How does a small protein hold a surface that mixes oily side chains with charged ones, spread over helices, loops and a strand? Covering the oily parts frees water, but any charge buried along the way needs a new partner. That is the problem posed by this site on a haemin-degrading HemS/ChuX domain-containing protein from Actinomycetes.

The target sequence: MTDHHGCGFEACCGRGRDGGRRNGTARLIDPRMPELARSLTLFRYVHAVTGGPVARLDQAGSYAVPTLRGEAFTVHPGSITLRLDADGVDTAVVARDTEDAVVVRLLSPSGRTVHEGRLLSEGDRLLAGLTGTVEAGVGAAGVRERPEAPSWENGDQLAQLDAILADGGAARRAALTRHGAAHRAVDVAVLPSLLDHVCSVGLPIGVAVFAPSTMQACAGPVHVTDRTVGGRVYAAIANASLELDLPAVHSCHLTRSPAAHGPTSSLELDDENGDCVALITQFGIVGEQVHGAWEHLTASLPDA

The starting design, a 75-residue minibinder: MSSVTVELLDTSIDEDGNLTKTYEVIEPGDEELNLTQSVSFQYNPDGSIIITLSAIKEIDGEDETFEFRFLIDPD

Here is the predicted structure of the unmutated complex.
């Protein structure tokens, strides 16, 4: 028998002042990075969201073991695939968001949220007793932190992902332009038709969405596409939902990099600041026919 | 509606006046997930609270032990 359904801990639930709730945010003191990333696998059912106003990837499920910049990368079917820059994650907090949902936030050294997971299982939400009222979306630094930009020479798909994770891809894009590498502007308006096409023919794709120091990714077939009058584009991909604000996508570039199956094309979607916010590509080994179909499709896309 | 069960396992006070209460948390389906979970609250004299979430979860056929320690500052 429970004395307090979902709230059996008076002091930790804030029960003394605001209708039984304690004001405050529980700040994690152990574990720290890198173990903190691995510890996300404890949560049973999470709604993980990465991105911002231009591109957003939503997944519900459990975390695969997150990878860190510099480590090998794999997209895990059926799980939440997260990749972090360990230097960009300091600690975590448990809080309530503006909808009074219990969330775990990973924080940068400057206190900025770099990843958020909404806890959906009731046992995981037991942490709700650790927090009080949370003021939404205020106080984090507004601009992306930019580490010292490394020069880009050449690299495979993993190097591409980690370059974007490090500085939004700015150094890499500048180097690609300087060298005249396989890099062309693609008409942004094609993206809804591209997603419709891969959905209709059953061509599996890979998607990554980036936020500061954070990448969330999925791979698999596109099950549903949709778009609104205002230019928002939706795609249900494997266990995830991709959302694009098409008018806010400043530019789209097609690049090609060595990858697990061979040279693989990627569509890089940039915001107005030139930061790559999303990548549409293929991850892992997909088979000769599937890879060939993707390469043929991307080669046919209209120039900007 | 959820049927999460919270059972008090222990209450103790140490030499420094820290009151610790430990609870077992039982959620339907935890046995299928091979998950065991408990939470401890340490109420410190300065008004701060240290919360320890302890769990054992099977990952890839192996039991993994997790321990999270959180701090809630005094009001």

Every structure and binding effect here is computed, not measured. Each round makes swaps in the baseline, the best design so far, and is judged against it.

Is any binding penalty predicted from Q to R at position 37 together with I to L at position 59?

Result: None; it is a predicted bonus, and both swaps enter the baseline. On the binder's third strand, Q37 hydrogen-bonds to target R44. The longer R37 lies against target R44, G123 and L127, hydrogen-bonds to S121 and forms a salt bridge with D124. These contacts plausibly outweigh the positive charge placed near R44. Position 59 has no steady contact either way, but neither swap is tested alone.

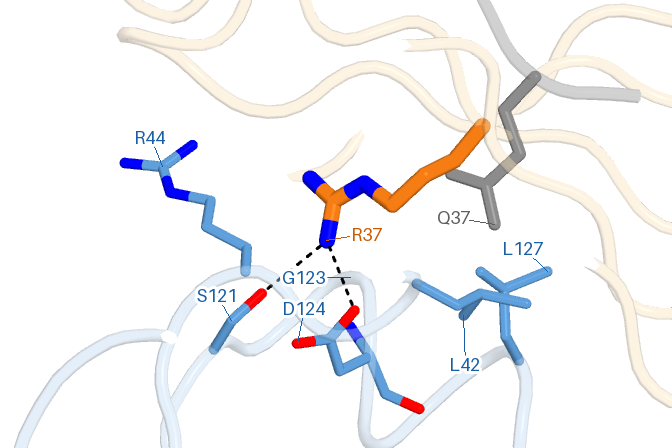
Q to R at position 37 near target R44, S121 and D124, with the old side chain gray, the new one orange and target residues blue. The close-ups each come from a single predicted structure, whose polar contacts are dashed; the discussion ignores those that don't recur across predictions.

Better, worse or tie: which tag fits E to N at position 27 with F to H at position 41?

Result: Worse, as modelled, so the baseline stands. From a binder loop, E27 makes a salt bridge with target R44 and hydrogen-bonds to S121 and the backbone of E122 and G123. The shorter, neutral N27 only grazes G123. Binder F41 rests against target C13 and L130, whereas the more polar H41 just brushes T131. The pose shifts, and either loss could be responsible.

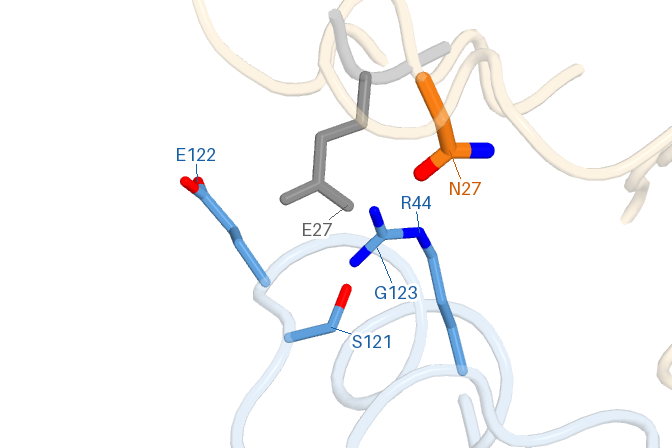
E to N at position 27, with target R44, S121, E122 and G123.

Does E to F at position 27 make a poorer predicted binder than the baseline?

Result: Yes, a far poorer one, and it is discarded. The variant cannot be placed on the target with confidence, so there are no new contacts to read. A phenyl ring can replace neither the salt bridge nor the hydrogen bonds of binder E27, which probably explains why this lone swap costs so much.

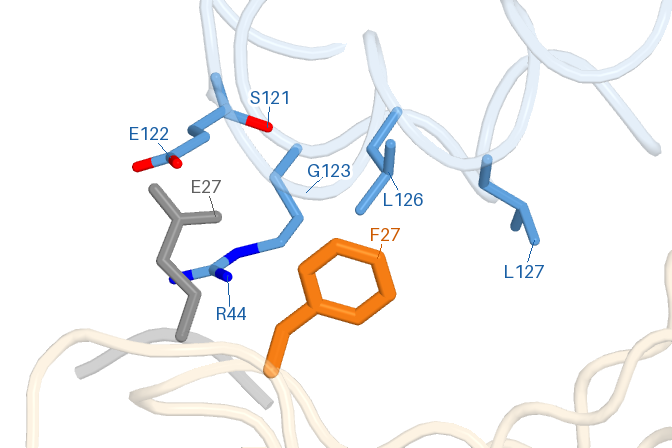
E to F at position 27, with target R44, S121, E122, G123 and L127.

Gain, loss or no change from E to M at position 27 with K to R at position 57?

Result: A large predicted loss, and neither swap is kept. Again no reliable pose emerges. Methionine has roughly glutamate's reach but no charge, so length alone seems insufficient. Binder K57 hydrogen-bonds to the backbone of target T41 in the baseline, and its replacement may share the blame.

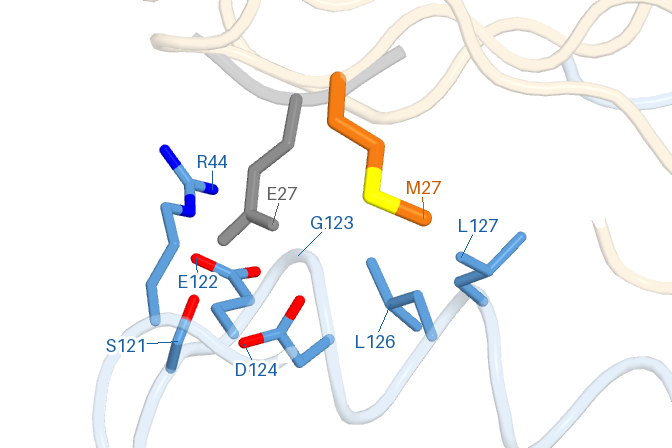
E to M at position 27, with target R44, S121, E122, G123 and D124.

Should we expect a binding penalty from S to D at position 3 with F to L at position 68?

Result: No, the prediction is a bonus, and both join the baseline. On the binder's fifth strand, F68 contacts target L28, L36, S39, L40, L42 and F43. The smaller L68 gives up L36 and L40 but keeps the rest. Leucine may fit this largely hydrophobic patch more comfortably. Position 3 makes no lasting contact before or after, though its new charge could still contribute.

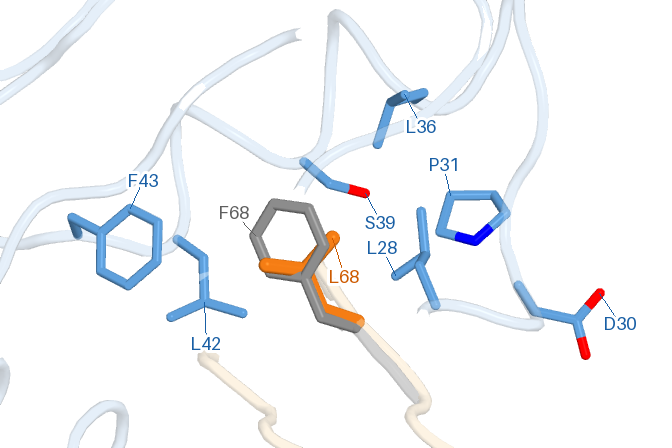
F to L at position 68, with target L28, L36, S39, L42 and F43.

How would you tag K to E at position 21: better, worse or tie?

Result: Better in the prediction, and E21 is carried forward. Neither residue at this position on the binder's second strand holds a steady contact with the target. Elsewhere, binder F66 picks up target V65. The charge reversal may act indirectly, but the contacts do not really explain the gain.

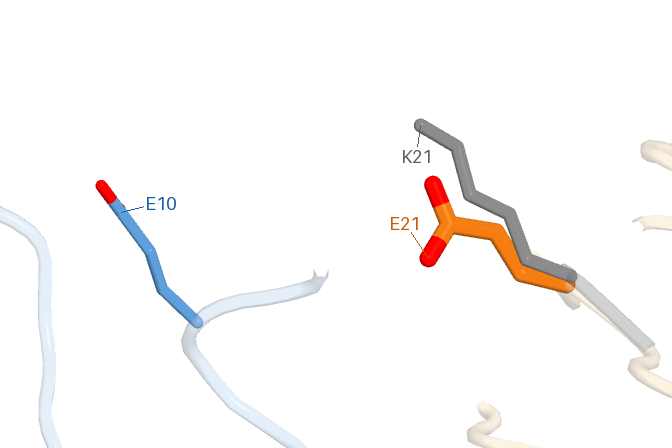
K to E at position 21, with target E10.

With A to S at position 55, is the design expected to bind more poorly than the baseline?

Result: Yes, it is a poorer predicted binder, so alanine stays. Both side chains, on the binder's fourth strand, touch target L42, but serine brings a hydroxyl to an oily neighbour, a likely cost. Farther off, the hydrogen bonds from binder E27 to target E122 and from binder R37 to target S121 disappear.

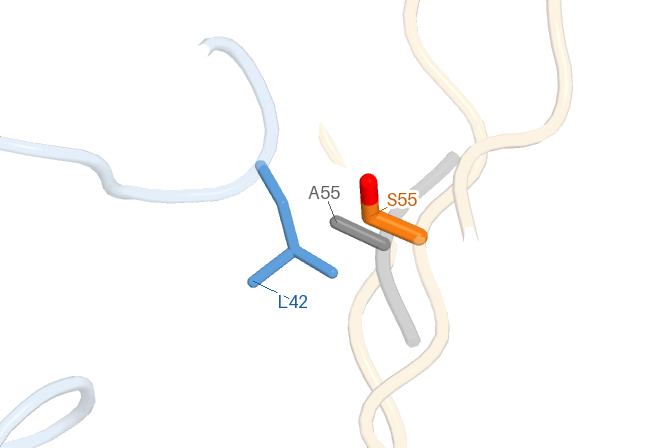
A to S at position 55, beside target L42.

Does Y to H at position 23 bring a gain, a loss or no change?

Result: A computed loss, and the baseline keeps tyrosine. Both rings lie against F9 in a target loop, but the smaller, more polar histidine may cover it less well. Other contacts also lapse, including binder V39 with target L130 and binder F66 with target V65.

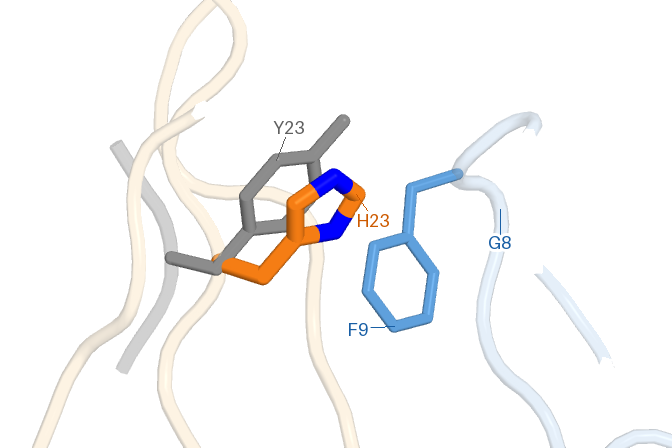
Y to H at position 23, with target G8 and F9.

Is there a binding penalty from E to Y at position 64 with R to L at position 69?

Result: Yes, a large predicted penalty, and both are dropped. Binder E64 forms a salt bridge with target R38, while Y64 finds no steady partner. At binder position 69, leucine preserves the backbone hydrogen bonds and packing with target I29 and D30, but loses arginine's salt bridge to D30. The missing charge pairs are the likely cause, in unknown shares.

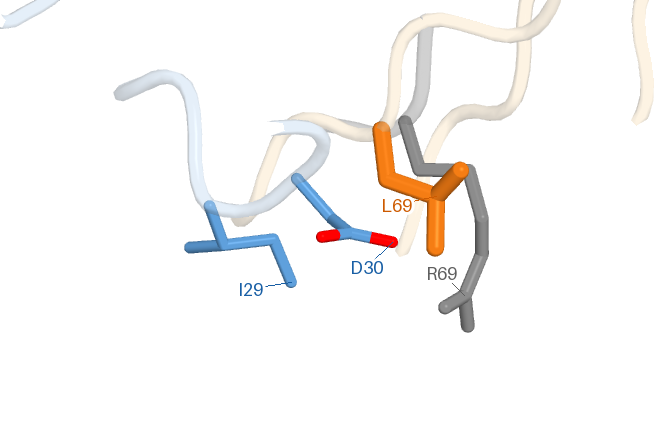
R to L at position 69, with target I29 and D30.

Which tag goes to G to E at position 29: better, worse or tie?

Result: Worse, by prediction, so glycine remains. Binder G29 hardly reaches target R44, and E29 forms a salt bridge with it. Yet binder L35 loses R44, and binder E27 loses its hydrogen bond to target E122. Perhaps the loop needs glycine's flexibility, or R44, already paired with binder E27 and D30, has little use for another acid.

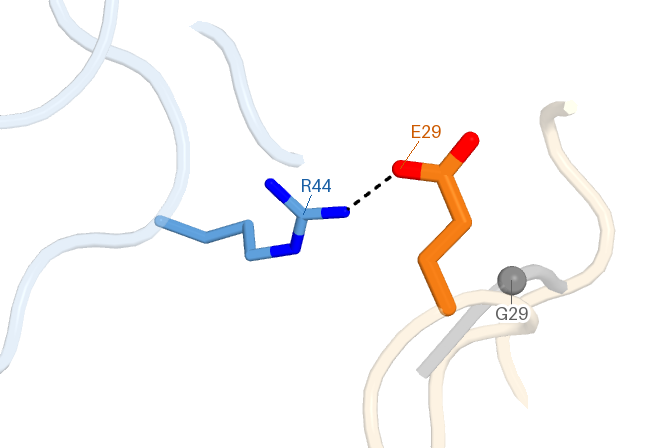
G to E at position 29, beside target R44.

Do E to T at position 27 and L to I at position 53 give a poorer predicted binder?

Result: Yes, a poorer one, and the baseline is unchanged. Binder T27 leans on target R44 and Y45 but makes none of glutamate's polar bonds, and binder D30 also loses its salt bridge to R44. At binder position 53, the contact moves from target L127 to L42. The lost carboxylate fits the earlier rounds, though the second swap may matter too.

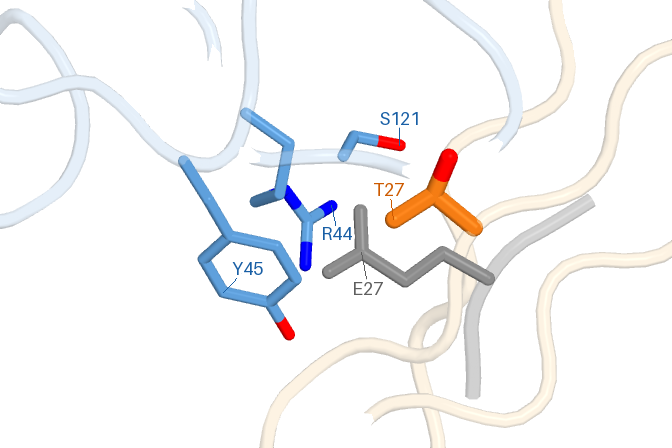
E to T at position 27, with the old binder laid onto the new pose near target R44, Y45 and S121.

Gain, loss or no change from L to F at position 33 with F to Y at position 66?

Result: A large modelled loss, and neither is adopted. Binder position 33 touches target R44 with either residue. Binder F66 lies across target R38, S39, T41, L42 and V65, while Y66 loses S39 and V65. The added hydroxyl may unseat the ring, or the bulkier F33 may crowd R44, which loses its packing with binder R37.

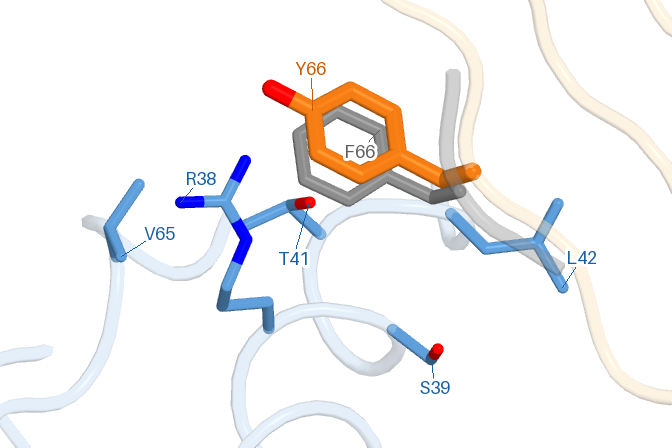
F to Y at position 66, with target R38, S39, T41, L42 and V65.

Do E to A at position 27 and R to V at position 69 carry a binding penalty?

Result: Yes, a heavy one is predicted, and both are set aside. Binder A27 only skims target G123, with none of glutamate's polar bonds. Binder V69 holds on to target I29 but loses D30 altogether, backbone hydrogen bond and salt bridge included. Both swaps remove a charge partner, and either could drive the decline.

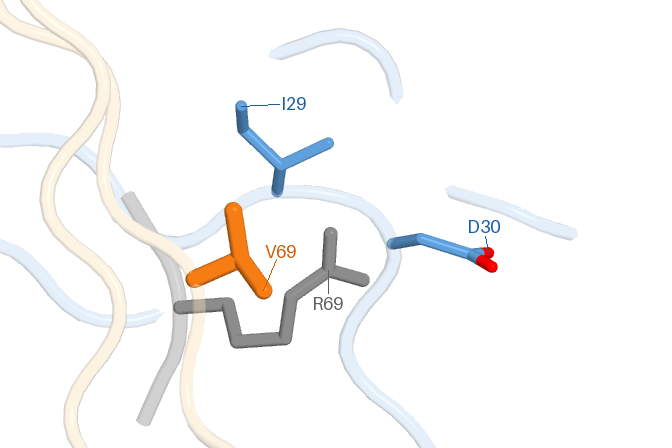
R to V at position 69, with target I29 and D30.

Better, worse or tie for F to M at position 70?

Result: Far worse in the model, so phenylalanine stays. From the binder's fifth strand, F70 touches target A26, R27 and L28 and reaches V94 and T131. M70 keeps the former group but loses V94 and T131. Methionine is hydrophobic too, so the ring's breadth and rigidity seem to be what this spot needs.

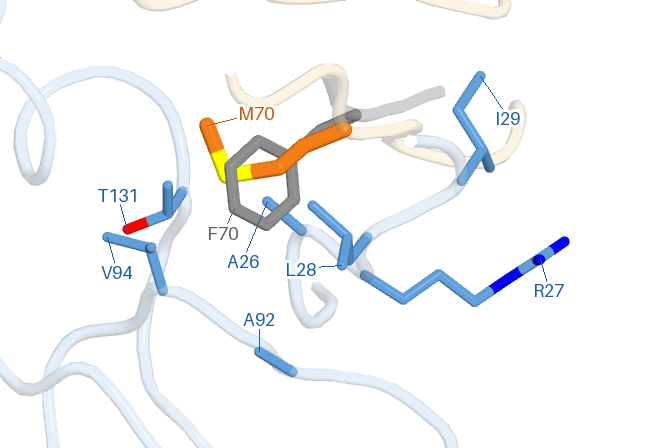
F to M at position 70, with target A26, R27, L28, V94 and T131.

Does V to I at position 39 leave a poorer binder than the baseline?

Result: No, its predicted binding is about equivalent, and the baseline retains valine. Both residues, on the binder's third strand, meet target L127 and L130, and isoleucine also reaches F9. There appears to be room for the extra carbon, but little reward.

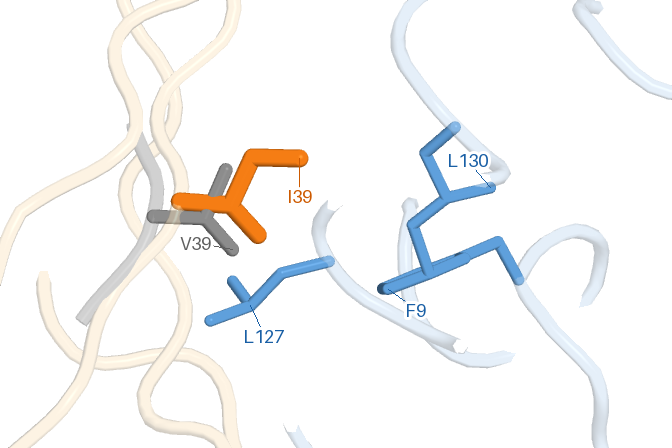
V to I at position 39, with target F9, L127 and L130.

Is it gain, loss or no change for I to R at position 50 with D to L at position 75?

Result: A predicted loss, and neither swap is kept. Binder position 50 still touches target I29, though now with a charged residue beside an oily one. At the binder's tail, D75 brushes target N23, and L75 brushes R22 and G24. Elsewhere, binder K57 loses target T41 and F43. These contacts single out neither swap.

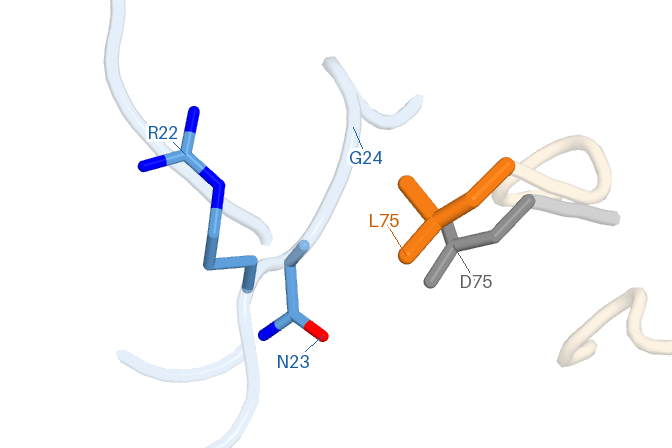
D to L at position 75, with target R22, N23 and G24.

The best design overall is the baseline from round six: MSDVTVELLDTSIDEDGNLTETYEVIEPGDEELNLTRSVSFQYNPDGSIIITLSAIKELDGEDETFELRFLIDPD

It carries S to D at position 3, K to E at position 21, Q to R at position 37, I to L at position 59 and F to L at position 68. It is predicted to bind far better than the start, with a confidently modelled interface.

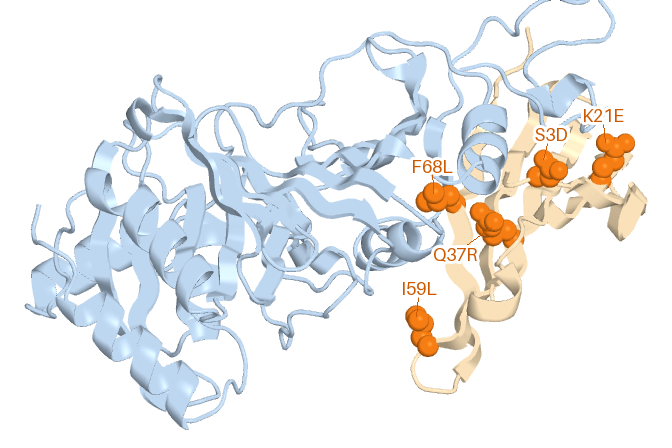
The whole final complex, with the target pale blue, the binder pale orange and the side chains that differ from the start as orange spheres.

So what does this target want from a binder? The predictions favor glutamate at binder position 27, joining target R44 to S121 and the backbone of E122 and G123; every variant without it fares worse. They also favor a strand that pairs with target R27, I29 and D30 and presents phenylalanine at position 70. Paired swaps suggest, less firmly, keeping binder R37, E64 and R69 opposite target D124, R38 and D30, respectively.

For packing, the favored binder residues are tyrosine at 23, valine or isoleucine at 39 and alanine at 55, with F41, F66 and L68 supported only by paired swaps. Glutamate is preferred to lysine at 21, for unclear reasons. The predictions argue against stripping charges from salt bridges, making hydrophobic contacts more polar, trading the ring at 70 for methionine, or replacing binder G29 with another acid for target R44.